Mutating a minibinder against an NAD(P)-dependent oxidoreductase

The target was an NAD(P)-dependent oxidoreductase from Pseudomonadota, possibly a single domain of it.

Target sequence: MNPKKIVLVTGGSRGIGAAAAKLFAKNGYSVCINYKSNEVAALKTAQEILEFGGTCITVQADVSNEKDVINLFSTIDQKLGHISVLVNNAGILKKQTRLEELTAERINEVFTTNVTGYFLCCREAVKRMSFKNGGSGGAIVNVSSGNCQDS

Starting binder sequence: MEADFIIIIDFDGDGILTVIIEKGDDVYPYVLDLEKDSLDDLEELLEDDDFTPEEVAAIRDPFEELVEAGVIPDFARN

Predicted starting complex, target first:
């Protein structure tokens, strides 16, 4: 049995997030586009996906807010199913030690440190992907593009 | 037999890619230099940790999709 192809893209209304959302949809994924405030851009990206026959929803959520994140994932569960890919792109993470320095650590320990909304989405995604909770696995991509570009 | 696991990819813009595979209770971290390493190097590391060919493909395929989408950069050696 193939796991469902469902992706959540946080901060998916434009830029890298919108491009990722469109490509995932072209590869057969049902897409949830999260946005915090730019509904117009999110709806435009969703319309482009619908126009080429893809499946998507948009959900407003502040990913630094736990209630919003829980509602976001519940909405995805109800409308699409359990996610198999999370793309963290909202750019709201606190400046923390790079994951490279923690590669020898257990993944759950990294996600239980008190870091804001970036880890909230990871926590909810792992709950749905984890074999211990009856999940079928998945992928999480953390995009930290904010400080690696033009000065 | 299904190859179910969680793949975490972290790229911070310094050309270092961290790939963490969670398979049940086991965690397999890999660190790759996008300039010096290739996807084939990651696959060799996975095989050394006894991942099956189906499991390796299940890791490689989403990785290639993310490169195509521009979410992560391609390895320089590919």
């Amino acid at each position: 049995m193939n796991p469902k192809k469902i992706v959540l893209v946080t901060g998916g209304s434009r830029g890298i997030g919108a491009a990722a959302a469109k490509l995932f949809a072209k590869n057969g994924y049902s897409v949830c586009i999260n946005y915090k405030s730019n509904e117009v851009a999110a709806l435009k990206t969703a319309q482009e996906i619908l126009e080429f026959g893809g499946t998507c929803i948009t959900v407003q959520a502040d990913v630094s807010n736990e209630k919003d994140v829980i509602n976001l994932f519940s909405t995805i569960d109800q409308k699409l199913g359990h996610i198999s890919v999370l793309v963290n792109n909202a750019g709201i993470l606190k400046k923390q030690t790079r994951l490279e320095e923690l590669t020898a650590e257990r993944i759950n320990e990294v996600f239980t440190t008190n870091v804001t909304g970036y880890f909230l989405c990871c926590r909810e995604a792992v709950k749905r992907m984890s074999f211990k909770n009856g999940g079928s696995g998945g992928a999480i991509v953390n995009v930290s593009s904010g400080n690696c570009q033009d000065s | 037999m299904e190859a179910d696991f969680i793949i975490i990819i972290d790229f911070d813009g310094d050309g270092i890619l961290t790939v963490i595979i969670e398979k049940g209770d086991d965690v397999y971290p890999y660190v790759l230099d996008l300039e010096k390493d290739s996807l084939d190097d990651l696959e060799e590391l996975l095989e050394d940790d006894d991942f099956t060919p189906e499991e390796v493909a299940a890791i490689r395929d989403p990785f290639e999709e993310l490169v195509e989408a521009g979410v992560i950069p391609d390895f320089a050696r590919n």

All structures and binding effects described here, however plausible, were computed and not measured.

The first candidate carried Ile6→Gln in the binder's first strand, where the isoleucine rested against target Val126, Met129 and Gly137. With glutamine in place, predicted binding was weaker than for the starting sequence, which remained the parent. No reliable pose emerged, but a polar amide probably suited this greasy patch poorly.

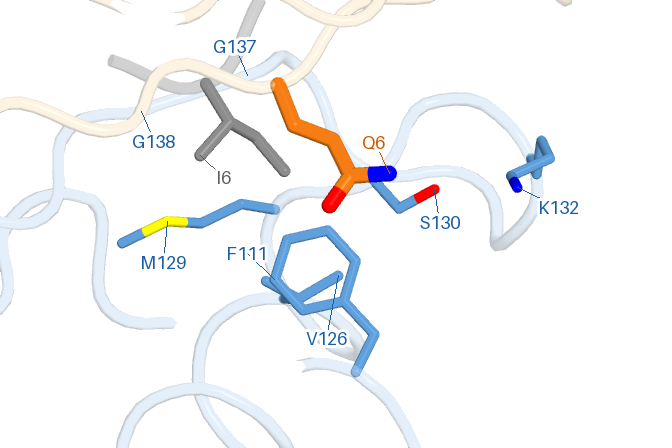
Ile6→Gln near target Val126, Met129 and Gly137, with the old side chain gray, the new one orange and target residues blue. The close-ups each come from a single predicted structure, whose polar contacts are dashed; the description keeps to bonds found in a majority of the models.

Next came Phe5→Ile + Phe11→Ser + Ile20→Tyr. In the first strand, Phe5 made a backbone hydrogen bond with target Gly138, and Phe11 grazed target Asn142 and Ser144. Ile20, in the second strand, brushed target Leu99. This variant was predicted to be a stronger binder and became the parent sequence. The pose shifted: Ile5 kept the backbone bond, Ser11 paired its backbone with target Asn142 and Ser144, and binder Asp10 gained a hydrogen bond to that asparagine. Tyr20 made no lasting contact. Longer strand pairing may explain the gain, though no single mutation could be credited.

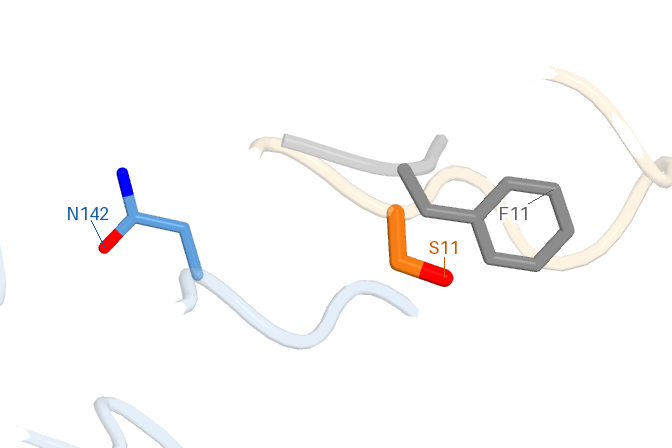
Phe11→Ser beside target Asn142.

Ile6→Tyr + Leu66→Gly + Ala69→Val changed the strand residue lying on target Val126, Met129 and Gly137, along with two residues of the second helix that touched target Val141 and Phe24, respectively. The computed verdict was much worse binding, and the parent stayed. No dependable pose was found. Tyrosine might have crowded its site, while glycine removed a hydrophobic side chain and tends to destabilize helices.

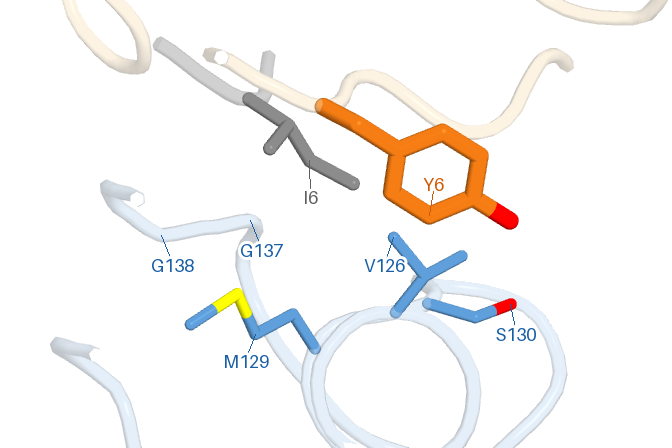
Ile6→Tyr near target Val126, Met129 and Gly137.

The following candidate was Ile9→Asn + Asp12→Ser + Gly70→Leu. Binder Ile9 paired its backbone with target Ile140 and Asn142 and lay against target Val141. Of the two loop residues, Asp12 skimmed target Ser144 and Gly146, and Gly70 skimmed target Leu23. The combination was predicted to hurt binding badly and was dropped. It could not be placed with confidence. Making position 9 polar was a plausible cause, but the loop mutations could have contributed.

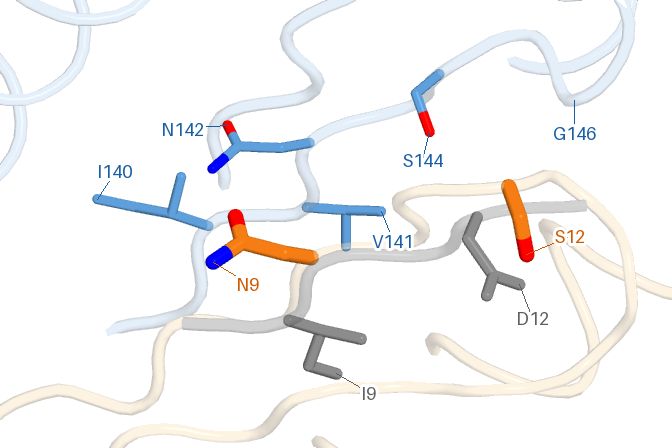
Ile9→Asn and Asp12→Ser laid onto the parent's pose, near target Ile140, Val141, Asn142, Ser144 and Gly146.

Ile9→Lys altered only that strand residue lying on target Val141. Following this mutation, modelled binding was greatly reduced, so the parent was retained. There was no trustworthy pose. Lysine can make the same backbone bonds as isoleucine, which suggested that the side chain mattered, perhaps because a charge is costly to bury against valine.

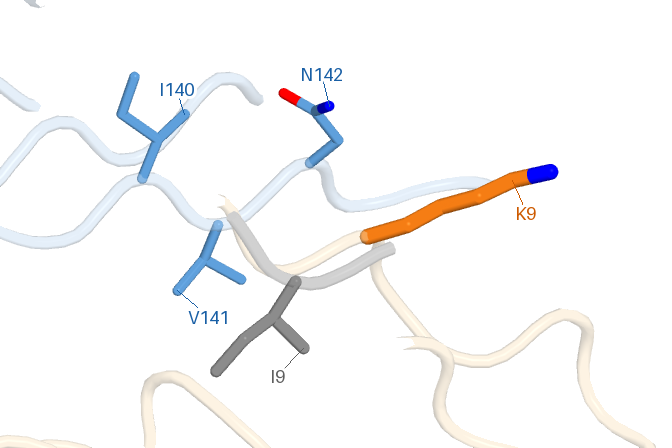
Ile9→Lys laid onto the parent's pose, by target Ile140, Val141 and Asn142.

Glu68→Lys reversed a charge on the binder's second helix, where the glutamate just reached target Asn27. The binder was predicted to bind no differently, and the mutation was not kept. Lysine only grazed target Leu23, so the position seemed too peripheral for its charge to matter.

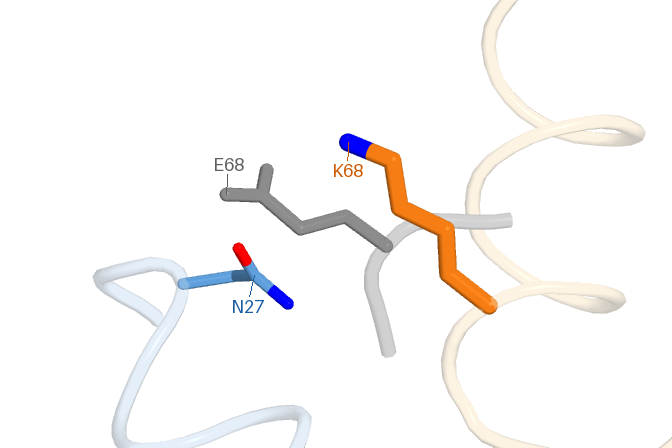
Glu68→Lys near target Asn27.

Ile5→Val + Ile9→Leu made two conservative changes in the first strand. Ile5 bonded through its backbone to target Gly138, while Ile9 bonded to target Ile140 and Asn142 and covered Val141. With both in place, predicted binding was far weaker than for the parent sequence, which stood. No convincing pose resulted, although both side chains remained hydrophobic.

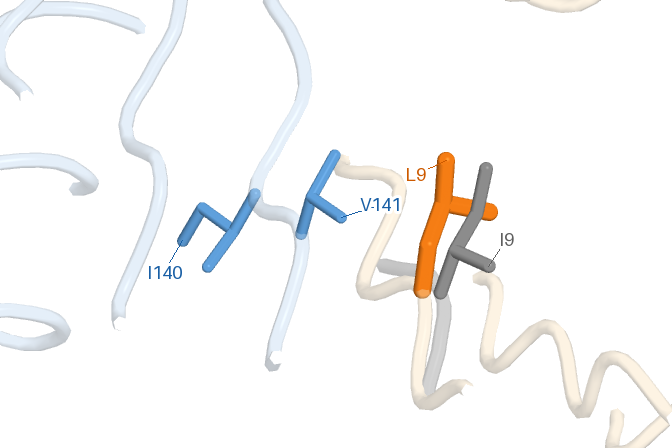
Ile9→Leu beside target Ile140 and Val141.

Ile9→Leu was then tried alone, at the same contact with target Val141. This variant was predicted to be a much weaker binder and was discarded. It also lacked a reliable pose, so leucine was sufficient for the loss. Isoleucine branches at the beta carbon and favors strands, whereas leucine branches farther out. The site probably required a particular shape as well as hydrophobicity.

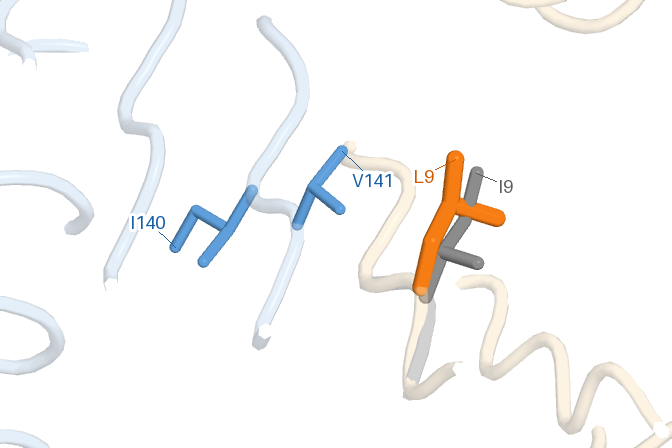
Ile9→Leu laid onto the parent's pose, beside target Ile140 and Val141.

Asp4→Asn + Ile9→Val followed. Binder Asp4, in the loop before the first strand, hydrogen-bonded to target Ser130 and the backbone of Phe131, and also leaned on that phenylalanine. Ile9 still sat on target Val141. Computed binding worsened sharply, leaving the parent unchanged, and no credible pose was obtained. Valine kept the beta branch but may have been too short, or the lost charge at position 4 may have weakened its hydrogen bonds.

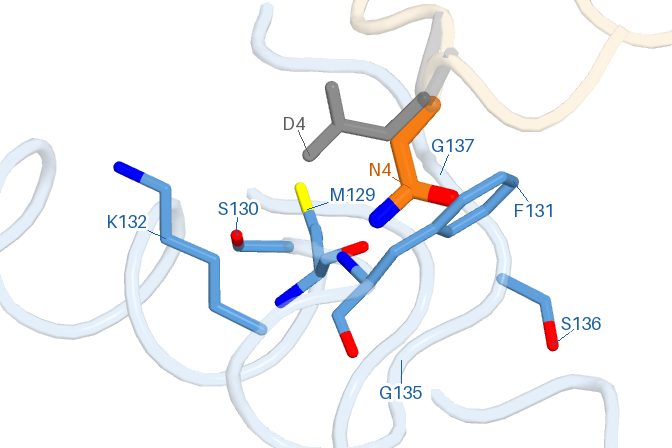
Asp4→Asn laid onto the parent's pose, near target Ser130 and Phe131.

Asp4→Ser + Asp10→Pro + Leu66→Ser replaced the binder residues contacting target Ser130 and Phe131, target Asn142, and target Val141, respectively. Together they appeared in the prediction to damage binding severely, and none was kept. The pose was again uncertain. Proline lacks a backbone NH and could have disrupted the strand, while serine at 66 gave up hydrophobic packing, but these effects were not separated.

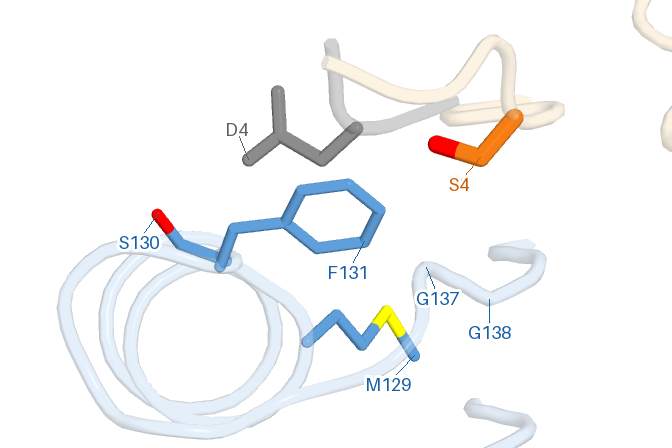
Asp4→Ser laid onto the parent's pose, near target Ser130, Phe131 and Gly137.

In Ser11→Asp + Glu22→Leu, the serine had paired its backbone with target Asn142 and Ser144, and the glutamate, in the second strand, had lightly touched target Val126. Following these mutations, predicted binding was enhanced, and the candidate became the parent sequence. Asp11 preserved the backbone bonds, Leu22 still only brushed the valine, and binder Asp4 gained packing against target Ser130. Removing a charge beside a hydrophobic patch may have helped, but these small contact changes did not settle the cause.

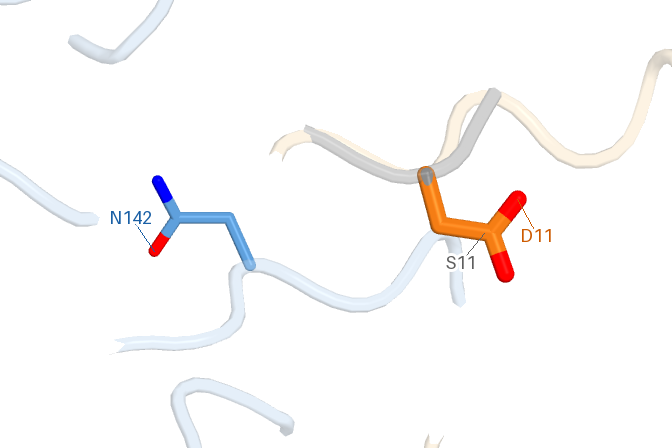
Ser11→Asp near target Asn142, with the old binder laid onto the new pose.

Asp4→Pro + Asp12→Phe + Ala69→Val came next. Asp4 held target Ser130 and Phe131, Asp12 grazed target Ser144, and Ala69 rested on target Phe24. These mutations were predicted to make the binder bind far worse and were rejected. Val69 reached target Leu23, Phe24 and Asn27, but Pro4 only skimmed target Gly137 and Gly138, and Phe12 made little contact. In the shifted pose, binder Ile6 took over the bond to target Gly138 from Ile5 and left target Val126 and Met129. The strand had apparently slipped out of register.

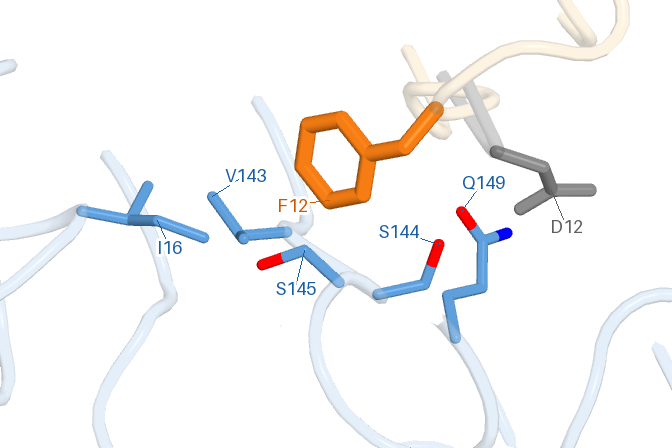
Asp12→Phe near target Val143, Ser144 and Ser145, with the old binder laid onto the new pose.

Asp4→Pro + Asp12→Phe changed the same two loop residues, by target Ser130, Phe131 and Ser144, while leaving Ala69 alone. With this pair in place, modelled binding was far weaker, and the parent stayed. The pose moved again: Pro4 replaced Ile5 as the partner of target Gly138, and binder Ile6 lost its packing on target Val126 and Met129. Val69 was therefore unnecessary for the loss. Asp4 may have helped fix the register, although Phe12 could not be excluded.

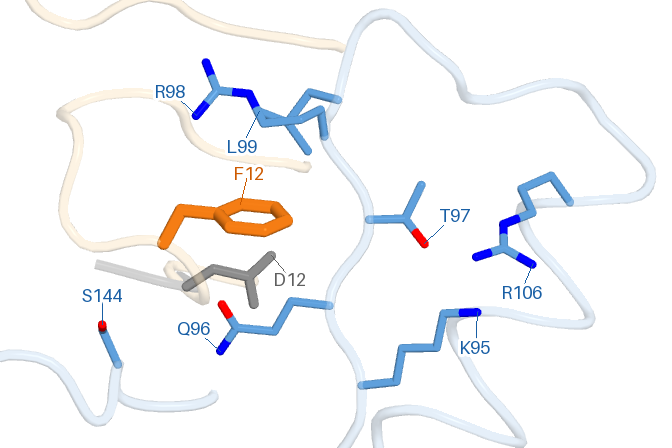
Asp12→Phe near target Leu99 and Ser144.

Asp10→Asn neutralized a first-strand residue that hydrogen-bonded to target Asn142. This variant was predicted to be no different from the parent sequence in binding and was not adopted. Asparagine kept the bond, suggesting that the charge was dispensable.

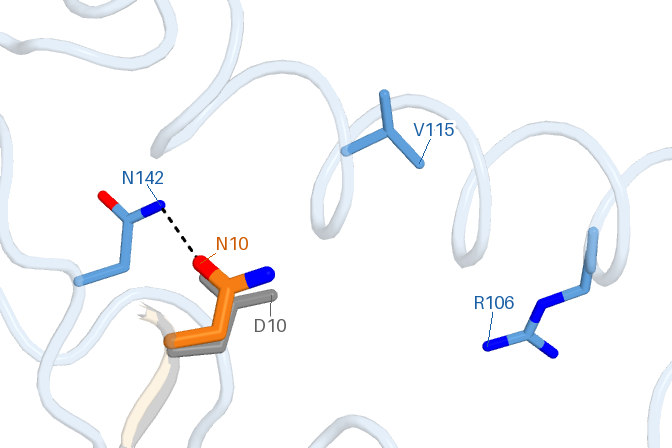
Asp10→Asn near target Asn142, Arg106 and Val115.

Leu66→Phe enlarged a residue of the second helix that touched target Val141. The computed verdict was improved binding, and this became the parent sequence. The ring spread across target Phe24, Val85, Ala139, Ile140 and Val141, and binder Pro62 gained contact with target Ala139. Meanwhile, binder Asp4 lost its packing on target Ser130, Asp11 its bond to target Ser144, and Ile72 its contact with target Val141. Filling the hydrophobic surface between a target helix and sheet probably outweighed those losses.

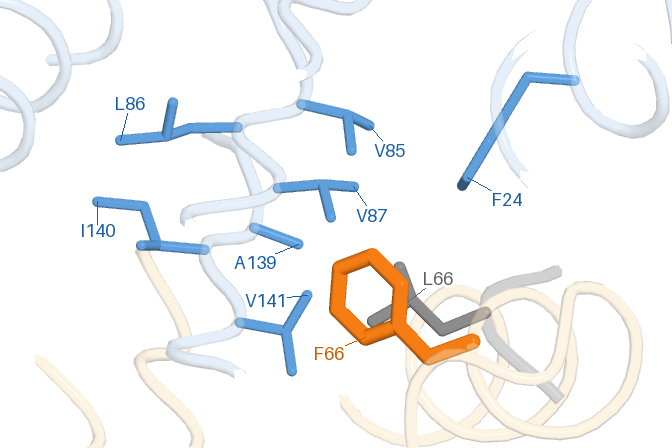
Leu66→Phe among target Phe24, Val85, Ala139, Ile140 and Val141.

Asp26→Glu lengthened a third-strand residue with no persistent target contact. It seemed neutral for predicted binding, and the parent was kept. Glutamate also stayed clear of the target, which likely explained the indifference.

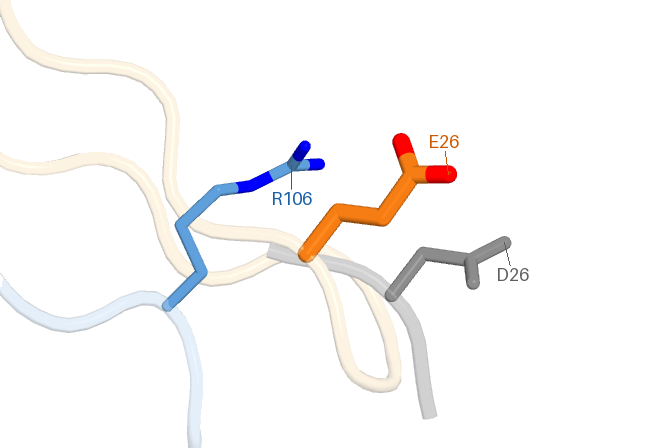
Asp26→Glu with target Arg106.

Ile5→His + Asp10→Thr changed the binder's backbone partner of target Gly138 and a residue that by then only grazed target Asn142. Following these mutations, predicted binding was greatly reduced, and both were discarded. His5 kept its backbone bond, and Thr10 both hydrogen-bonded to and lay against target Asn142, while binder Asp4 lost its bond to the backbone of target Phe131. These contacts did not explain so large a drop.

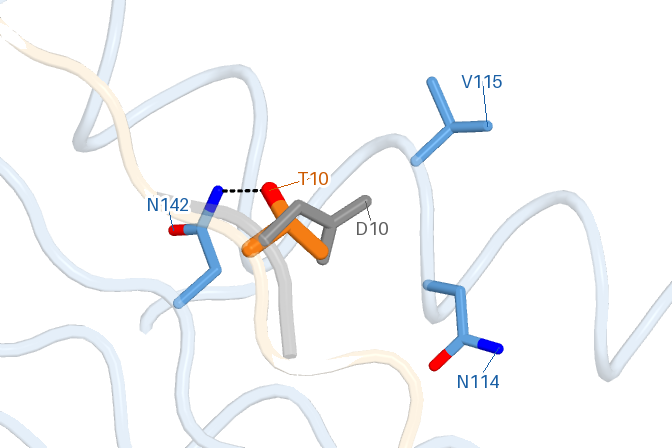
Asp10→Thr near target Asn114, Val115 and Asn142.

The best design overall thus carried Phe5→Ile + Phe11→Asp + Ile20→Tyr + Glu22→Leu + Leu66→Phe. It was predicted to bind far better than the starting sequence, with a confidently modelled interface.

Final binder sequence: MEADIIIIIDDDGDGILTVYILKGDDVYPYVLDLEKDSLDDLEELLEDDDFTPEEVAAIRDPFEEFVEAGVIPDFARN

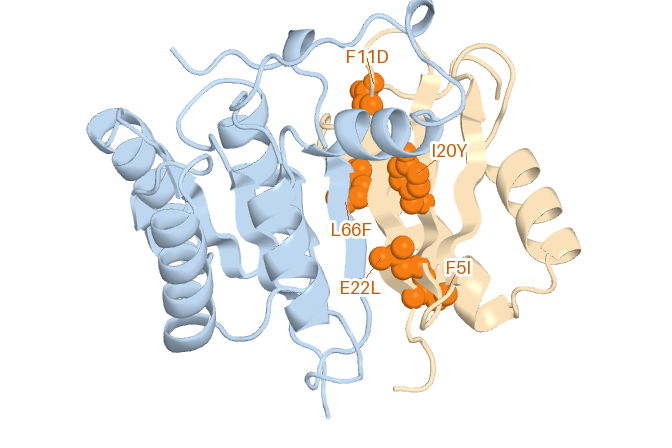
The final complex, with the target pale blue, the binder pale orange and side chains that differ from the start as orange spheres.

For this target, the predictions favored a binder strand pairing through positions 5, 7, 9 and 11 with target Gly138, Ile140 and Asn142. They favored isoleucine at 6 against target Val126 and Met129, and at 9 against target Val141, where even leucine was not tolerated. Ile7 and Ile8 added packing on target Ala139 and Ile140 but were never varied. Aspartate at 4 accompanied the preferred register, though it was never changed alone.

On the binder's second helix, the predictions favored an aromatic ring at 66, beside target Phe24 and Val141. In the final model, binder Leu22, Pro62, Ala69 and Val71 extended the hydrophobic contact, and Glu65 hydrogen-bonded to target Tyr29. Binder positions 10, 26 and 68 tolerated the substitutions tried singly. The predictions argued against polar residues at 6 or 9, against reshaping Ile9, and against combinations that put proline in or just before the pairing strand or stripped the bulk from position 66.